User: The target is bacterial phosphoribosylglycinamide formyltransferase.

Target sequence: MNTIKAKIKMLAVSRGTTLKNLAIRLSELTEENYSYNSLLGKLNRESLSLKEAQFIAKILDYKLEFIDLQK

Starting minibinder sequence: MASVEEIKKKAYKLVEDVSKASGIKISKKFYRNLKKVLDQLEKEGSVDLTKFANLAEKLYDIIFKLPKKTERRLKKMVIEVLKNIAERVQ

Co-folded model of the target and the binder:
């Protein structure tokens, strides 16, 4: 079973970057104070907000969507 | 789609190239973990994503300190190996 931490790390490395760099870019984009350890902590606790996931998706050039399974 | 043998060759060449370019000796633990990922891919057609991502991050930590031209080349090699593995586990 793949954790959200594993998935986010894989998305980052697939774009040629790391979780460390992601924290820096997230801080710059949101104008909030993220560190490597704070982001890692959120991923370990699975407490990453939807807003944070949307910013991460934007940074990594992914789209975050709800997919309608009743179509 | 690249064979597992091709993926193994590319992965070990990548690690050797990173070591040569940086002058940093890659740890026995790194090689042990890389072998586990590749063996799982070969035997089960799957990978431990946590272990896989951690290996890539460790290489990027070294690669990002290299001159820009070398950094770009090695980063592309990491991405290629990741893509080849991802194609086989889908």
């Amino acid at each position: 079973m793949n954790t959200i931490k594993a998935k986010i790390k894989m998305l980052a490395v697939s774009r040629g970057t790391t979780l460390k760099n992601l924290a820096i870019r997230l801080s710059e984009l949101t104008e909030e104070n993220y560190s490597y350890n704070s982001l890692l902590g959120k991923l370990n606790r699975e407490s990453l907000s939807l807003k944070e996931a949307q910013f991460i998706a934007k940074i990594l050039d992914y789209k975050l969507e709800f997919i309608d399974l009743q179509k | 789609m690249a064979s597992v043998e091709e993926i193994k060759k590319k992965a070990y060449k990548l690690v050797e190239d990173v070591s040569k370019a940086s002058g940093i000796k890659i740890s026995k633990k790194f090689y042990r973990n890389l072998k586990k990922v590749l063996d799982q891919l070969e035997k089960e057609g799957s990978v431990d994503l946590t272990k896989f991502a951690n290996l890539a991050e460790k290489l990027y930590d070294i690669i990002f300190k290299l001159p820009k031209k070398t950094e770009r080349r090695l980063k592309k090699m990491v991405i290629e190996v990741l893509k080849n593995i991802a194609e086989r586990v889908q």

All structures and binding effects discussed here are predicted rather than measured.

The first variant makes A53R and E57V in binder helix 3. A53 rests against the target's K9 and M10, while E57 forms a salt bridge with K9, touches T18 and hydrogen-bonds to the L19 backbone. What happens?

Model: By the model, this variant is far less likely to bind, so the starting design remains the baseline. No reliable bound arrangement emerges. Valine cannot make glutamate's polar contacts, and arginine brings positive charge toward target K9, so either change could contribute.

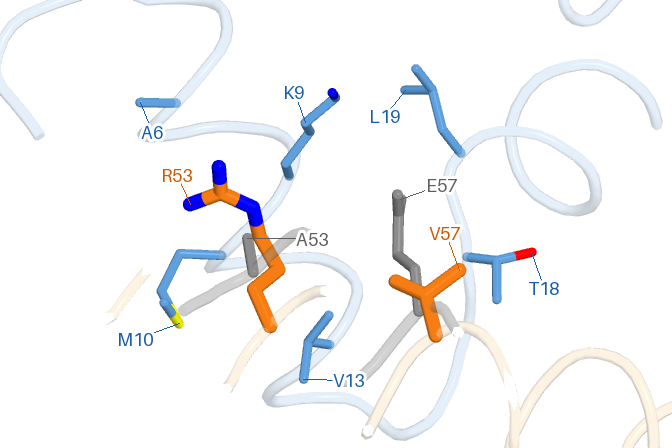
A53R and E57V near target K9, M10, T18 and L19, with old side chains in gray, new ones in orange and target residues in blue. Here and below, any dashes link polar atoms that lie close in one sampled model; only those that persist from model to model count as bonds in the text.

User: What about F52N with Y60E, in the same helix? F52 touches target M10. Y60 lies across target V13, G16, T17 and T18 and hydrogen-bonds to the V13 backbone.

Model: Binding becomes much less likely, and the model cannot place the binder with confidence. Both rings give way to smaller polar groups, which probably cover M10 and the target's G16–T18 loop poorly.

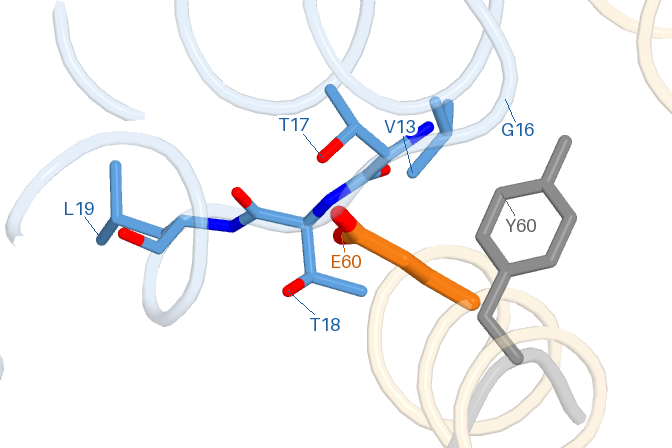
Y60E overlaid on the baseline's pose, beside target V13, G16, T17 and T18.

User: Binder L49 contacts target N2 and M10, and N54, also in helix 3, hydrogen-bonds to target K9. How do L49S and N54Y fare?

Model: The model rates this variant less likely to bind. S49 only grazes N2 and M10, Y54 finds no lasting partner, and binder F64 leaves target T18. Losing nonpolar cover and a hydrogen bond together plausibly explains the drop.

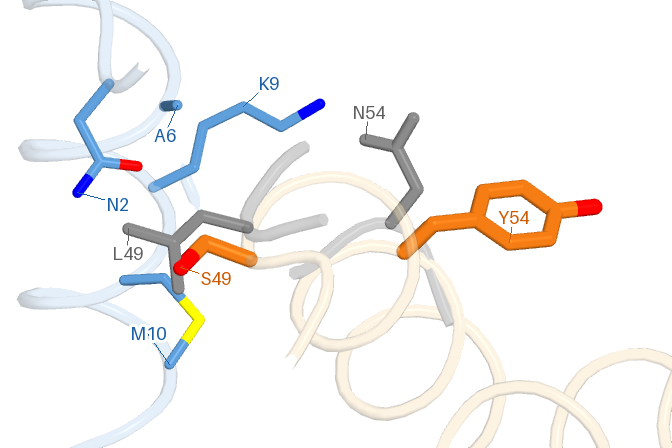
L49S and N54Y with target N2, A6, K9 and M10.

User: Suppose the changes are L49Y and F52Y. Both original residues touch target M10, and L49 also reaches N2.

Model: That variant is about as likely to bind as the baseline, by the model, and is not carried forward. Y49 keeps both partners and adds target A6 and K7, Y52 stays on M10, and binder F64 loses T18. This patch seems to accept large rings without rewarding the extra contact.

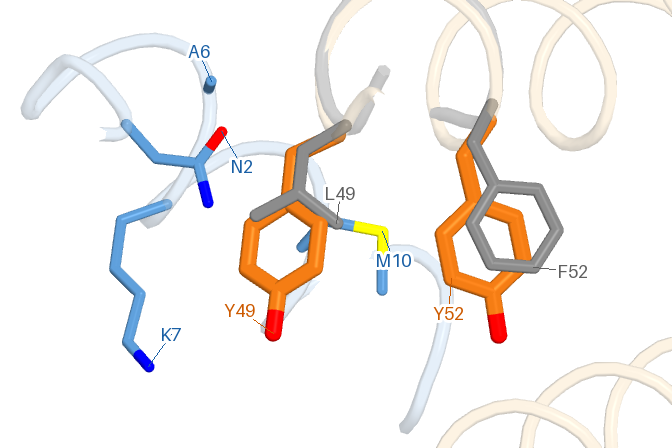
L49Y and F52Y with target N2, A6, K7 and M10.

User: Next is N54D with K75L. N54 hydrogen-bonds to target K9, and K75, in binder helix 4, lies against target G16.

Model: The pair leaves the design less likely to bind in the model. D54 forms a salt bridge with K9, but L75 hardly reaches G16, and binder F64 loses target T18. Poorer contact with the loop may outweigh the new charge pair, though the two effects are not separated.

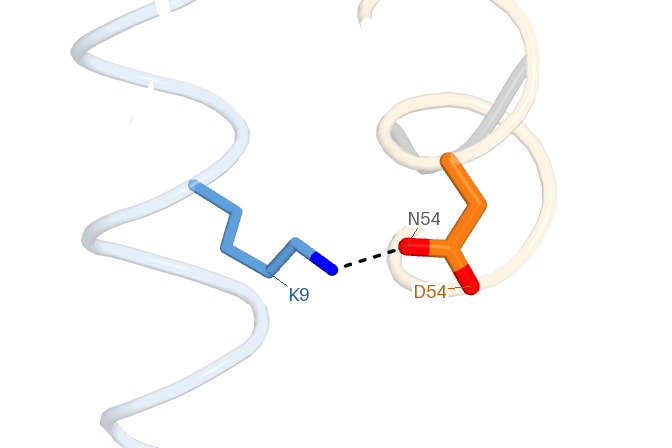
N54D beside target K9.

User: What do Y60H and I79N do? Y60 spans target V13 and the G16–T18 loop, and I79, in binder helix 4, touches G16.

Model: They make binding far less likely, according to the model, which finds no dependable complex. Histidine is aromatic but shorter than tyrosine, so it may miss the V13 backbone, while asparagine removes nonpolar surface beside the same loop.

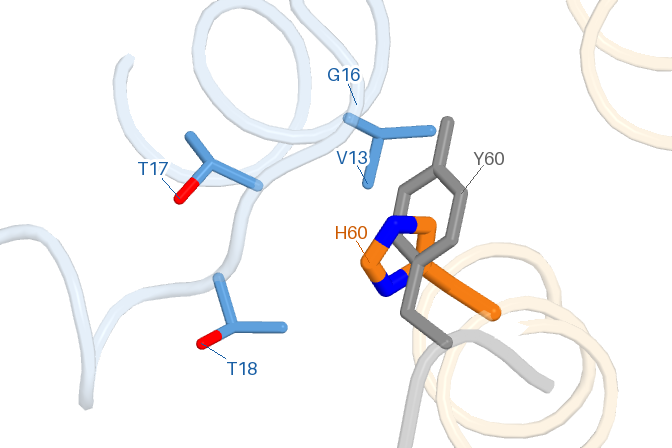
Y60H with target V13, G16, T17 and T18.

User: And A53R with I79V? A53 sits against target K9 and M10, and I79 against G16.

Model: This one is predicted to be less likely to bind. R53 touches target K9, M10 and V13, with its positive charge close to that of K9. V79 and binder L82 meet target S14, and binder F64 reaches T17, but L49 loses N2 and M10, and F52 loses M10. Arginine's bulk and charge may push that end of helix 3 away.

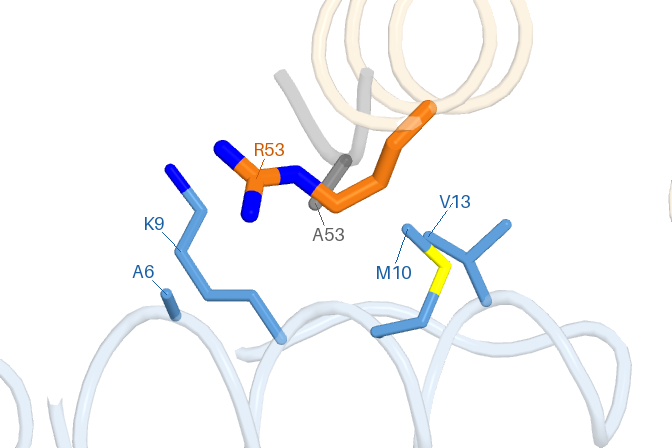
A53R among target A6, K9, M10 and V13.

User: Another variant combines N54Y and E57Q. Both original residues bond to target K9, and E57 also meets T18 and the L19 backbone.

Model: The model finds it far less likely to bind and gives no trustworthy placement. Glutamine keeps roughly glutamate's shape but lacks its charge. Since N54Y still permits a complex alongside L49S, losing the E57 salt bridge is the stronger suspect.

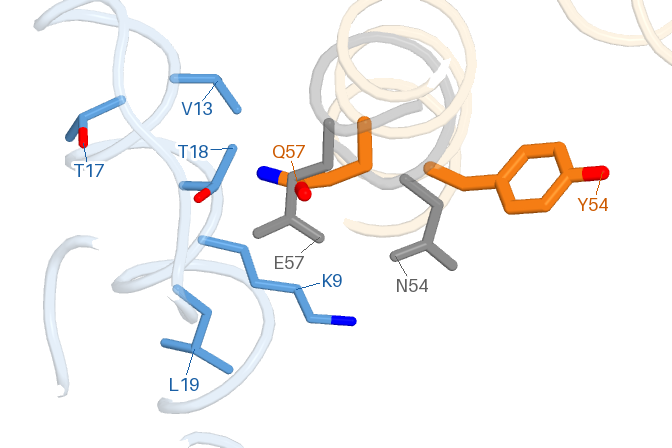
E57Q and N54Y with target K9, T18 and L19.

User: How about A56V with E57N? A56, in binder helix 3, touches target V13, while E57 links K9 to the L19 backbone.

Model: Binding is again much less likely by the model, with no clear docking arrangement. Asparagine is neutral and shorter than glutamate, so it probably cannot span those partners. The pairing says little about valine on its own.

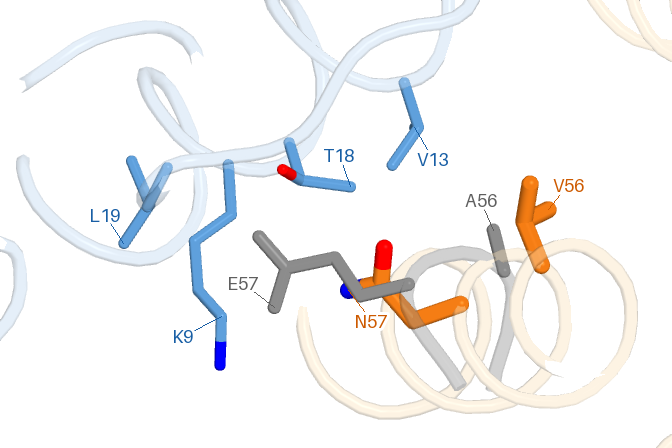
E57N and A56V with target K9, V13, T18 and L19.

User: Binder Y60 covers target V13 and the adjoining loop, where binder K75 also touches G16. What follows from Y60N and K75S?

Model: The result is far less likely to bind, and the model leaves its position on the target uncertain. Both side chains shrink, probably uncovering the loop. Glycine has no side chain, so the surface at G16 may need a broad partner lying close to its backbone.

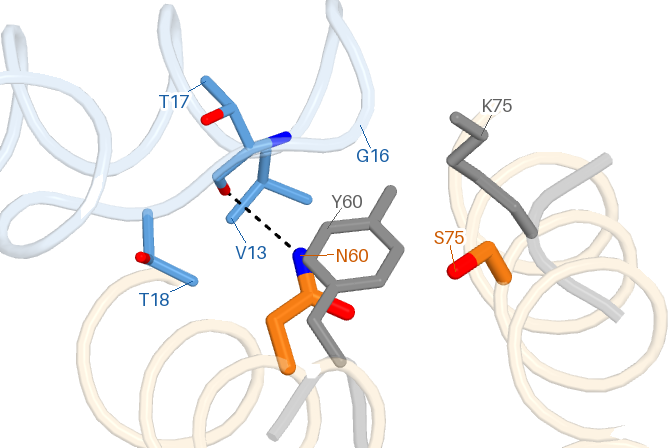
Y60N and K75S with target V13, G16, T17 and T18.

User: Consider D61E and I79K. D61, in binder helix 3, only brushes target T18, and I79 contacts G16.

Model: The modelled likelihood of binding is essentially unchanged, and the baseline stays. E61 has no stable target contact, K79 lies against target R15, and binder L49 loses N2. Both positions appear tolerant, perhaps because they lie at the rim, where charges can remain in water.

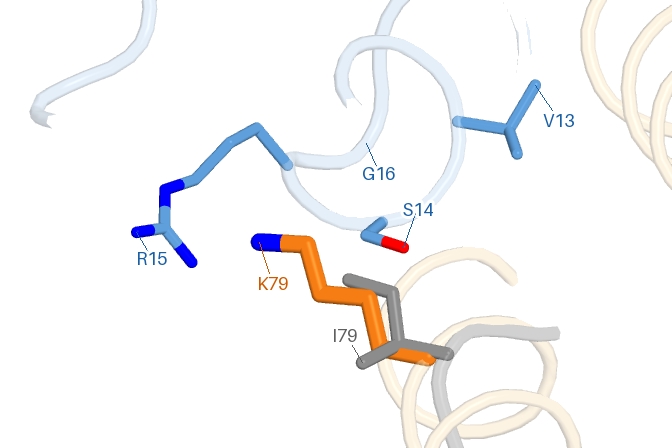
I79K near target V13, S14, R15 and G16.

User: What if L49Q comes with F52G? Both original residues contact target M10, with L49 also on N2.

Model: By the model, that design is much less likely to bind, and no convincing complex forms. The changes probably strip nonpolar cover from M10, and glycine may also destabilize helix 3.

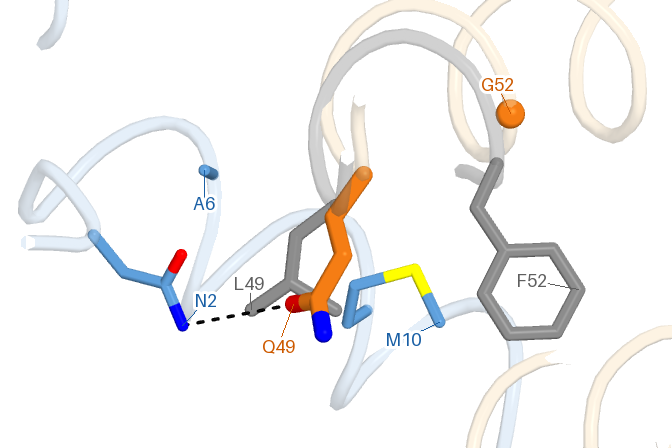
L49Q and F52G with target N2, A6 and M10.

User: Now take A56V with A86M. A56 touches target V13, while A86, in binder helix 4, has no consistent target contact.

Model: This variant is more likely to bind, by the model, and becomes the baseline. V56 stays on V13 and M86 reaches target M10, although binder F64 loses T18. The larger nonpolar side chains plausibly fill space around two hydrophobic target residues. Valine's acceptance here also points to E57N as the problem in its earlier pairing.

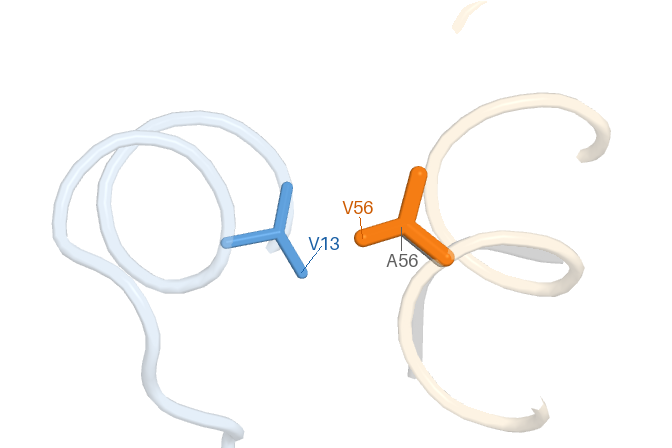
A56V beside target V13.

User: From that baseline, what do Y60H and K75H give? Y60 bonds to the target's V13 backbone and covers the loop, and K75 touches G16.

Model: They give a design far less likely to bind, which the model cannot dock reliably. Both variants containing H60 fare badly, suggesting that a smaller ring cannot replace tyrosine's reach and hydroxyl, although neither isolates that change.

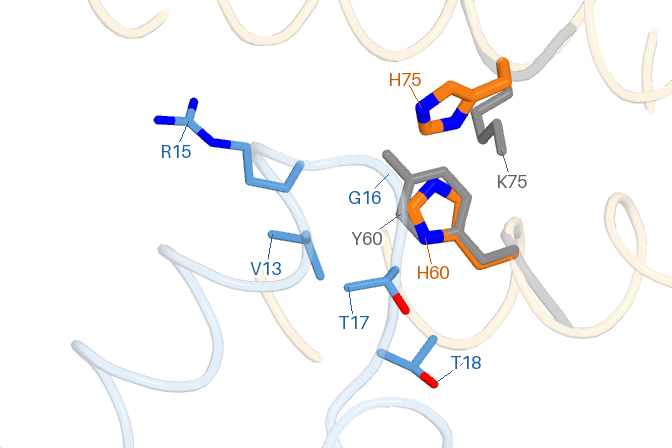
Y60H and K75H overlaid on the baseline's pose, near target V13, G16, T17 and T18.

User: In the baseline, binder L49 rests on target M10 and V56 on V13. What about L49I with V56E?

Model: Predicted binding becomes far less likely, with no well-defined complex. Isoleucine preserves nonpolar character, so the likelier cause is glutamate, whose charge would be costly to bury against V13.

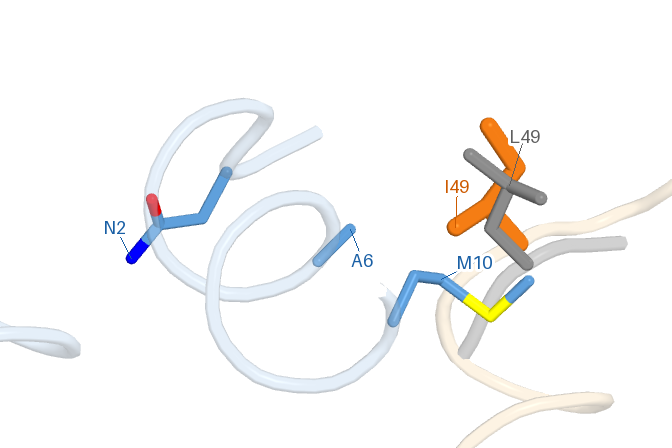
L49I with target N2, A6 and M10.

User: How do T50L and N54D compare? T50, in binder helix 3, makes glancing contact with target A6, and N54 hydrogen-bonds to K9.

Model: Together they make binding more likely in the model, and both enter the baseline. L50 nestles against target K5 and A6, and D54 forms a salt bridge with K9. Leucine probably suits alanine's methyl group and lysine's hydrocarbon stem. N54D also appears in a poorer variant, so its salt bridge does not guarantee a gain.

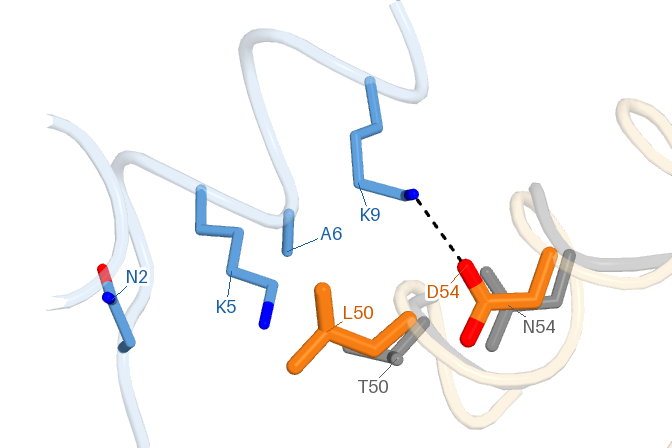
T50L and N54D with target N2, K5, A6 and K9.

User: Next come L50F and V56A. L50 contacts target K5 and A6, and V56 contacts V13.

Model: The model judges this variant far less likely to bind. F50 keeps both partners and adds target M1 and K9. A56 still touches V13, as binder E57 now does, while binder L82 loses target S14. These contacts do not explain so large a drop, though the ring may fit awkwardly or alanine may leave a gap.

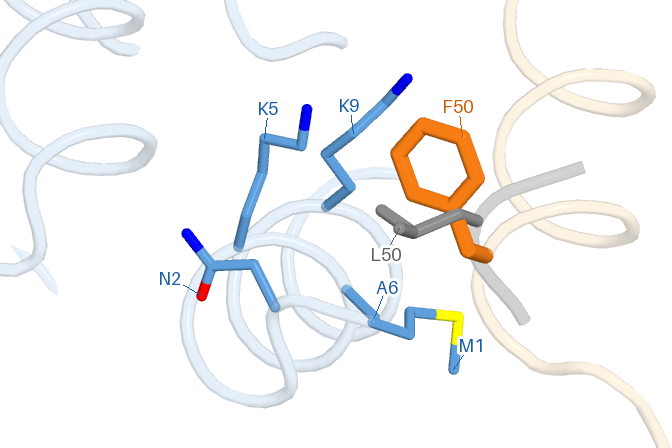
L50F with target M1, K5, A6 and K9.

User: How does E57M fare with Y60R? E57 pairs with target K9, touches T18 and bonds to the L19 backbone, while Y60 bonds to the target's V13 backbone and covers the G16–T18 loop.

Model: By the model, binding is far less likely, and the binder's placement is unresolved, so the baseline holds. Methionine cannot supply glutamate's salt bridge, and a flexible, charged arginine probably covers the loop less well than tyrosine's flat ring. Either loss could account for the result.

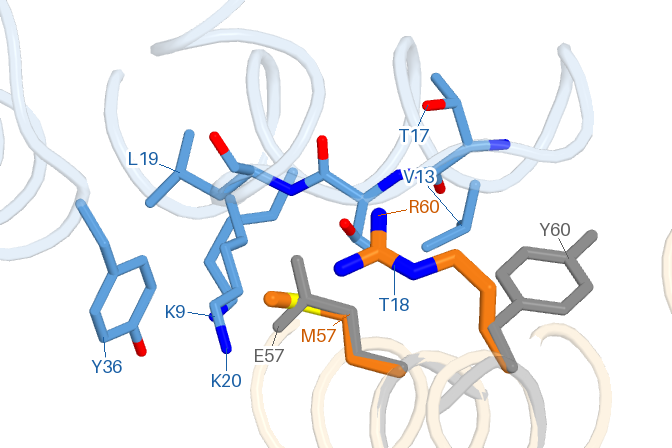
Y60R and E57M overlaid on the baseline's pose, near target K9, V13, T17, T18 and L19.

User: What happens with F52L and D54N? F52 touches target M10, and D54 has the salt bridge with K9.

Model: The design is more likely to bind, by the model, and both changes are kept. L52 stays on M10, and N54 hydrogen-bonds to K9. Binder L49 regains target N2, E57 adds close packing against K9, and L82 loses S14. Leucine may fit M10 better with M86 present, and E57 may be the only acidic partner K9 needs, but neither change is tested alone.

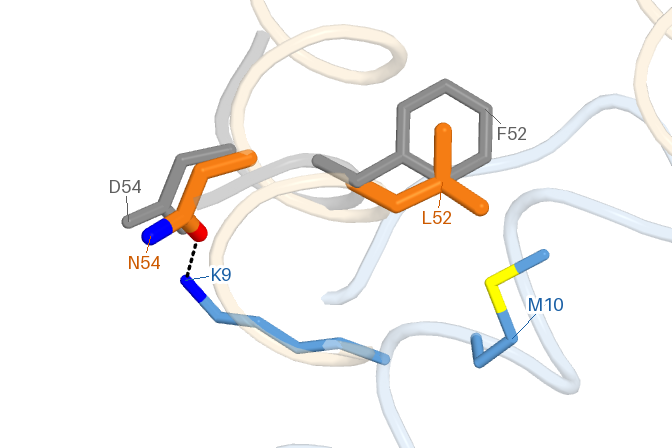
F52L and D54N with target K9 and M10.

User: Which design is best overall?

Model: This latest baseline is, and the model rates it far more likely to bind than the start. It carries T50L, F52L, A56V and A86M, with position 54 back to asparagine, and its interface is predicted with confidence.

Final sequence: MASVEEIKKKAYKLVEDVSKASGIKISKKFYRNLKKVLDQLEKEGSVDLLKLANLVEKLYDIIFKLPKKTERRLKKMVIEVLKNIMERVQ

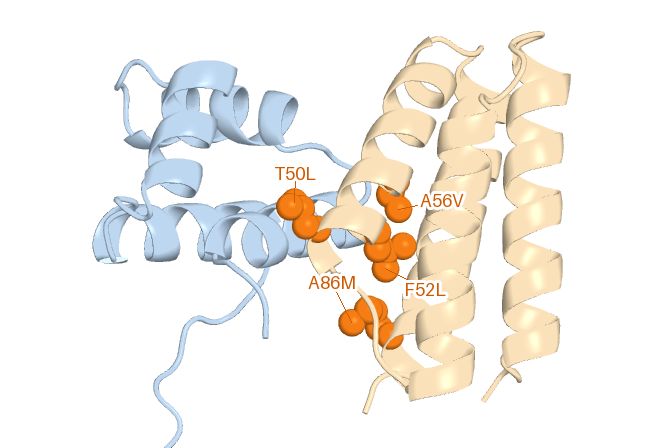
The final complex, with the target in pale blue, the binder in pale orange and the side chains that differ from the start as orange spheres.

User: What does this target want from a binder?

Model: The predictions favor an interface carried by binder helix 3, with E57 and Y60 as its apparent anchors. Glutamate pairs with target K9 and reaches the L19 backbone, while tyrosine bonds to the V13 backbone and covers the G16–T18 loop. Every variant replacing either is predicted to be far less likely to bind, though each includes a second change.

Around them, the model favors well-fitted nonpolar side chains: binder L49, L52, L82 and M86 around target M10, V56 against target V13, and L50 against target K5 and A6. Binder position 53 seems best kept small, and a neutral hydrogen-bonding asparagine suffices at 54. In helix 4, K75 and I79 meet target G16, with position 79 appearing to tolerate lysine too.

The predictions argue against bulky positive charge at binder position 53, negative charge at 56, and small or polar replacements that uncover target M10 at 49 and 52, where tyrosine is tolerated. They also disfavor phenylalanine at 50 combined with alanine at 56, suggesting that fit matters more here than touching additional residues.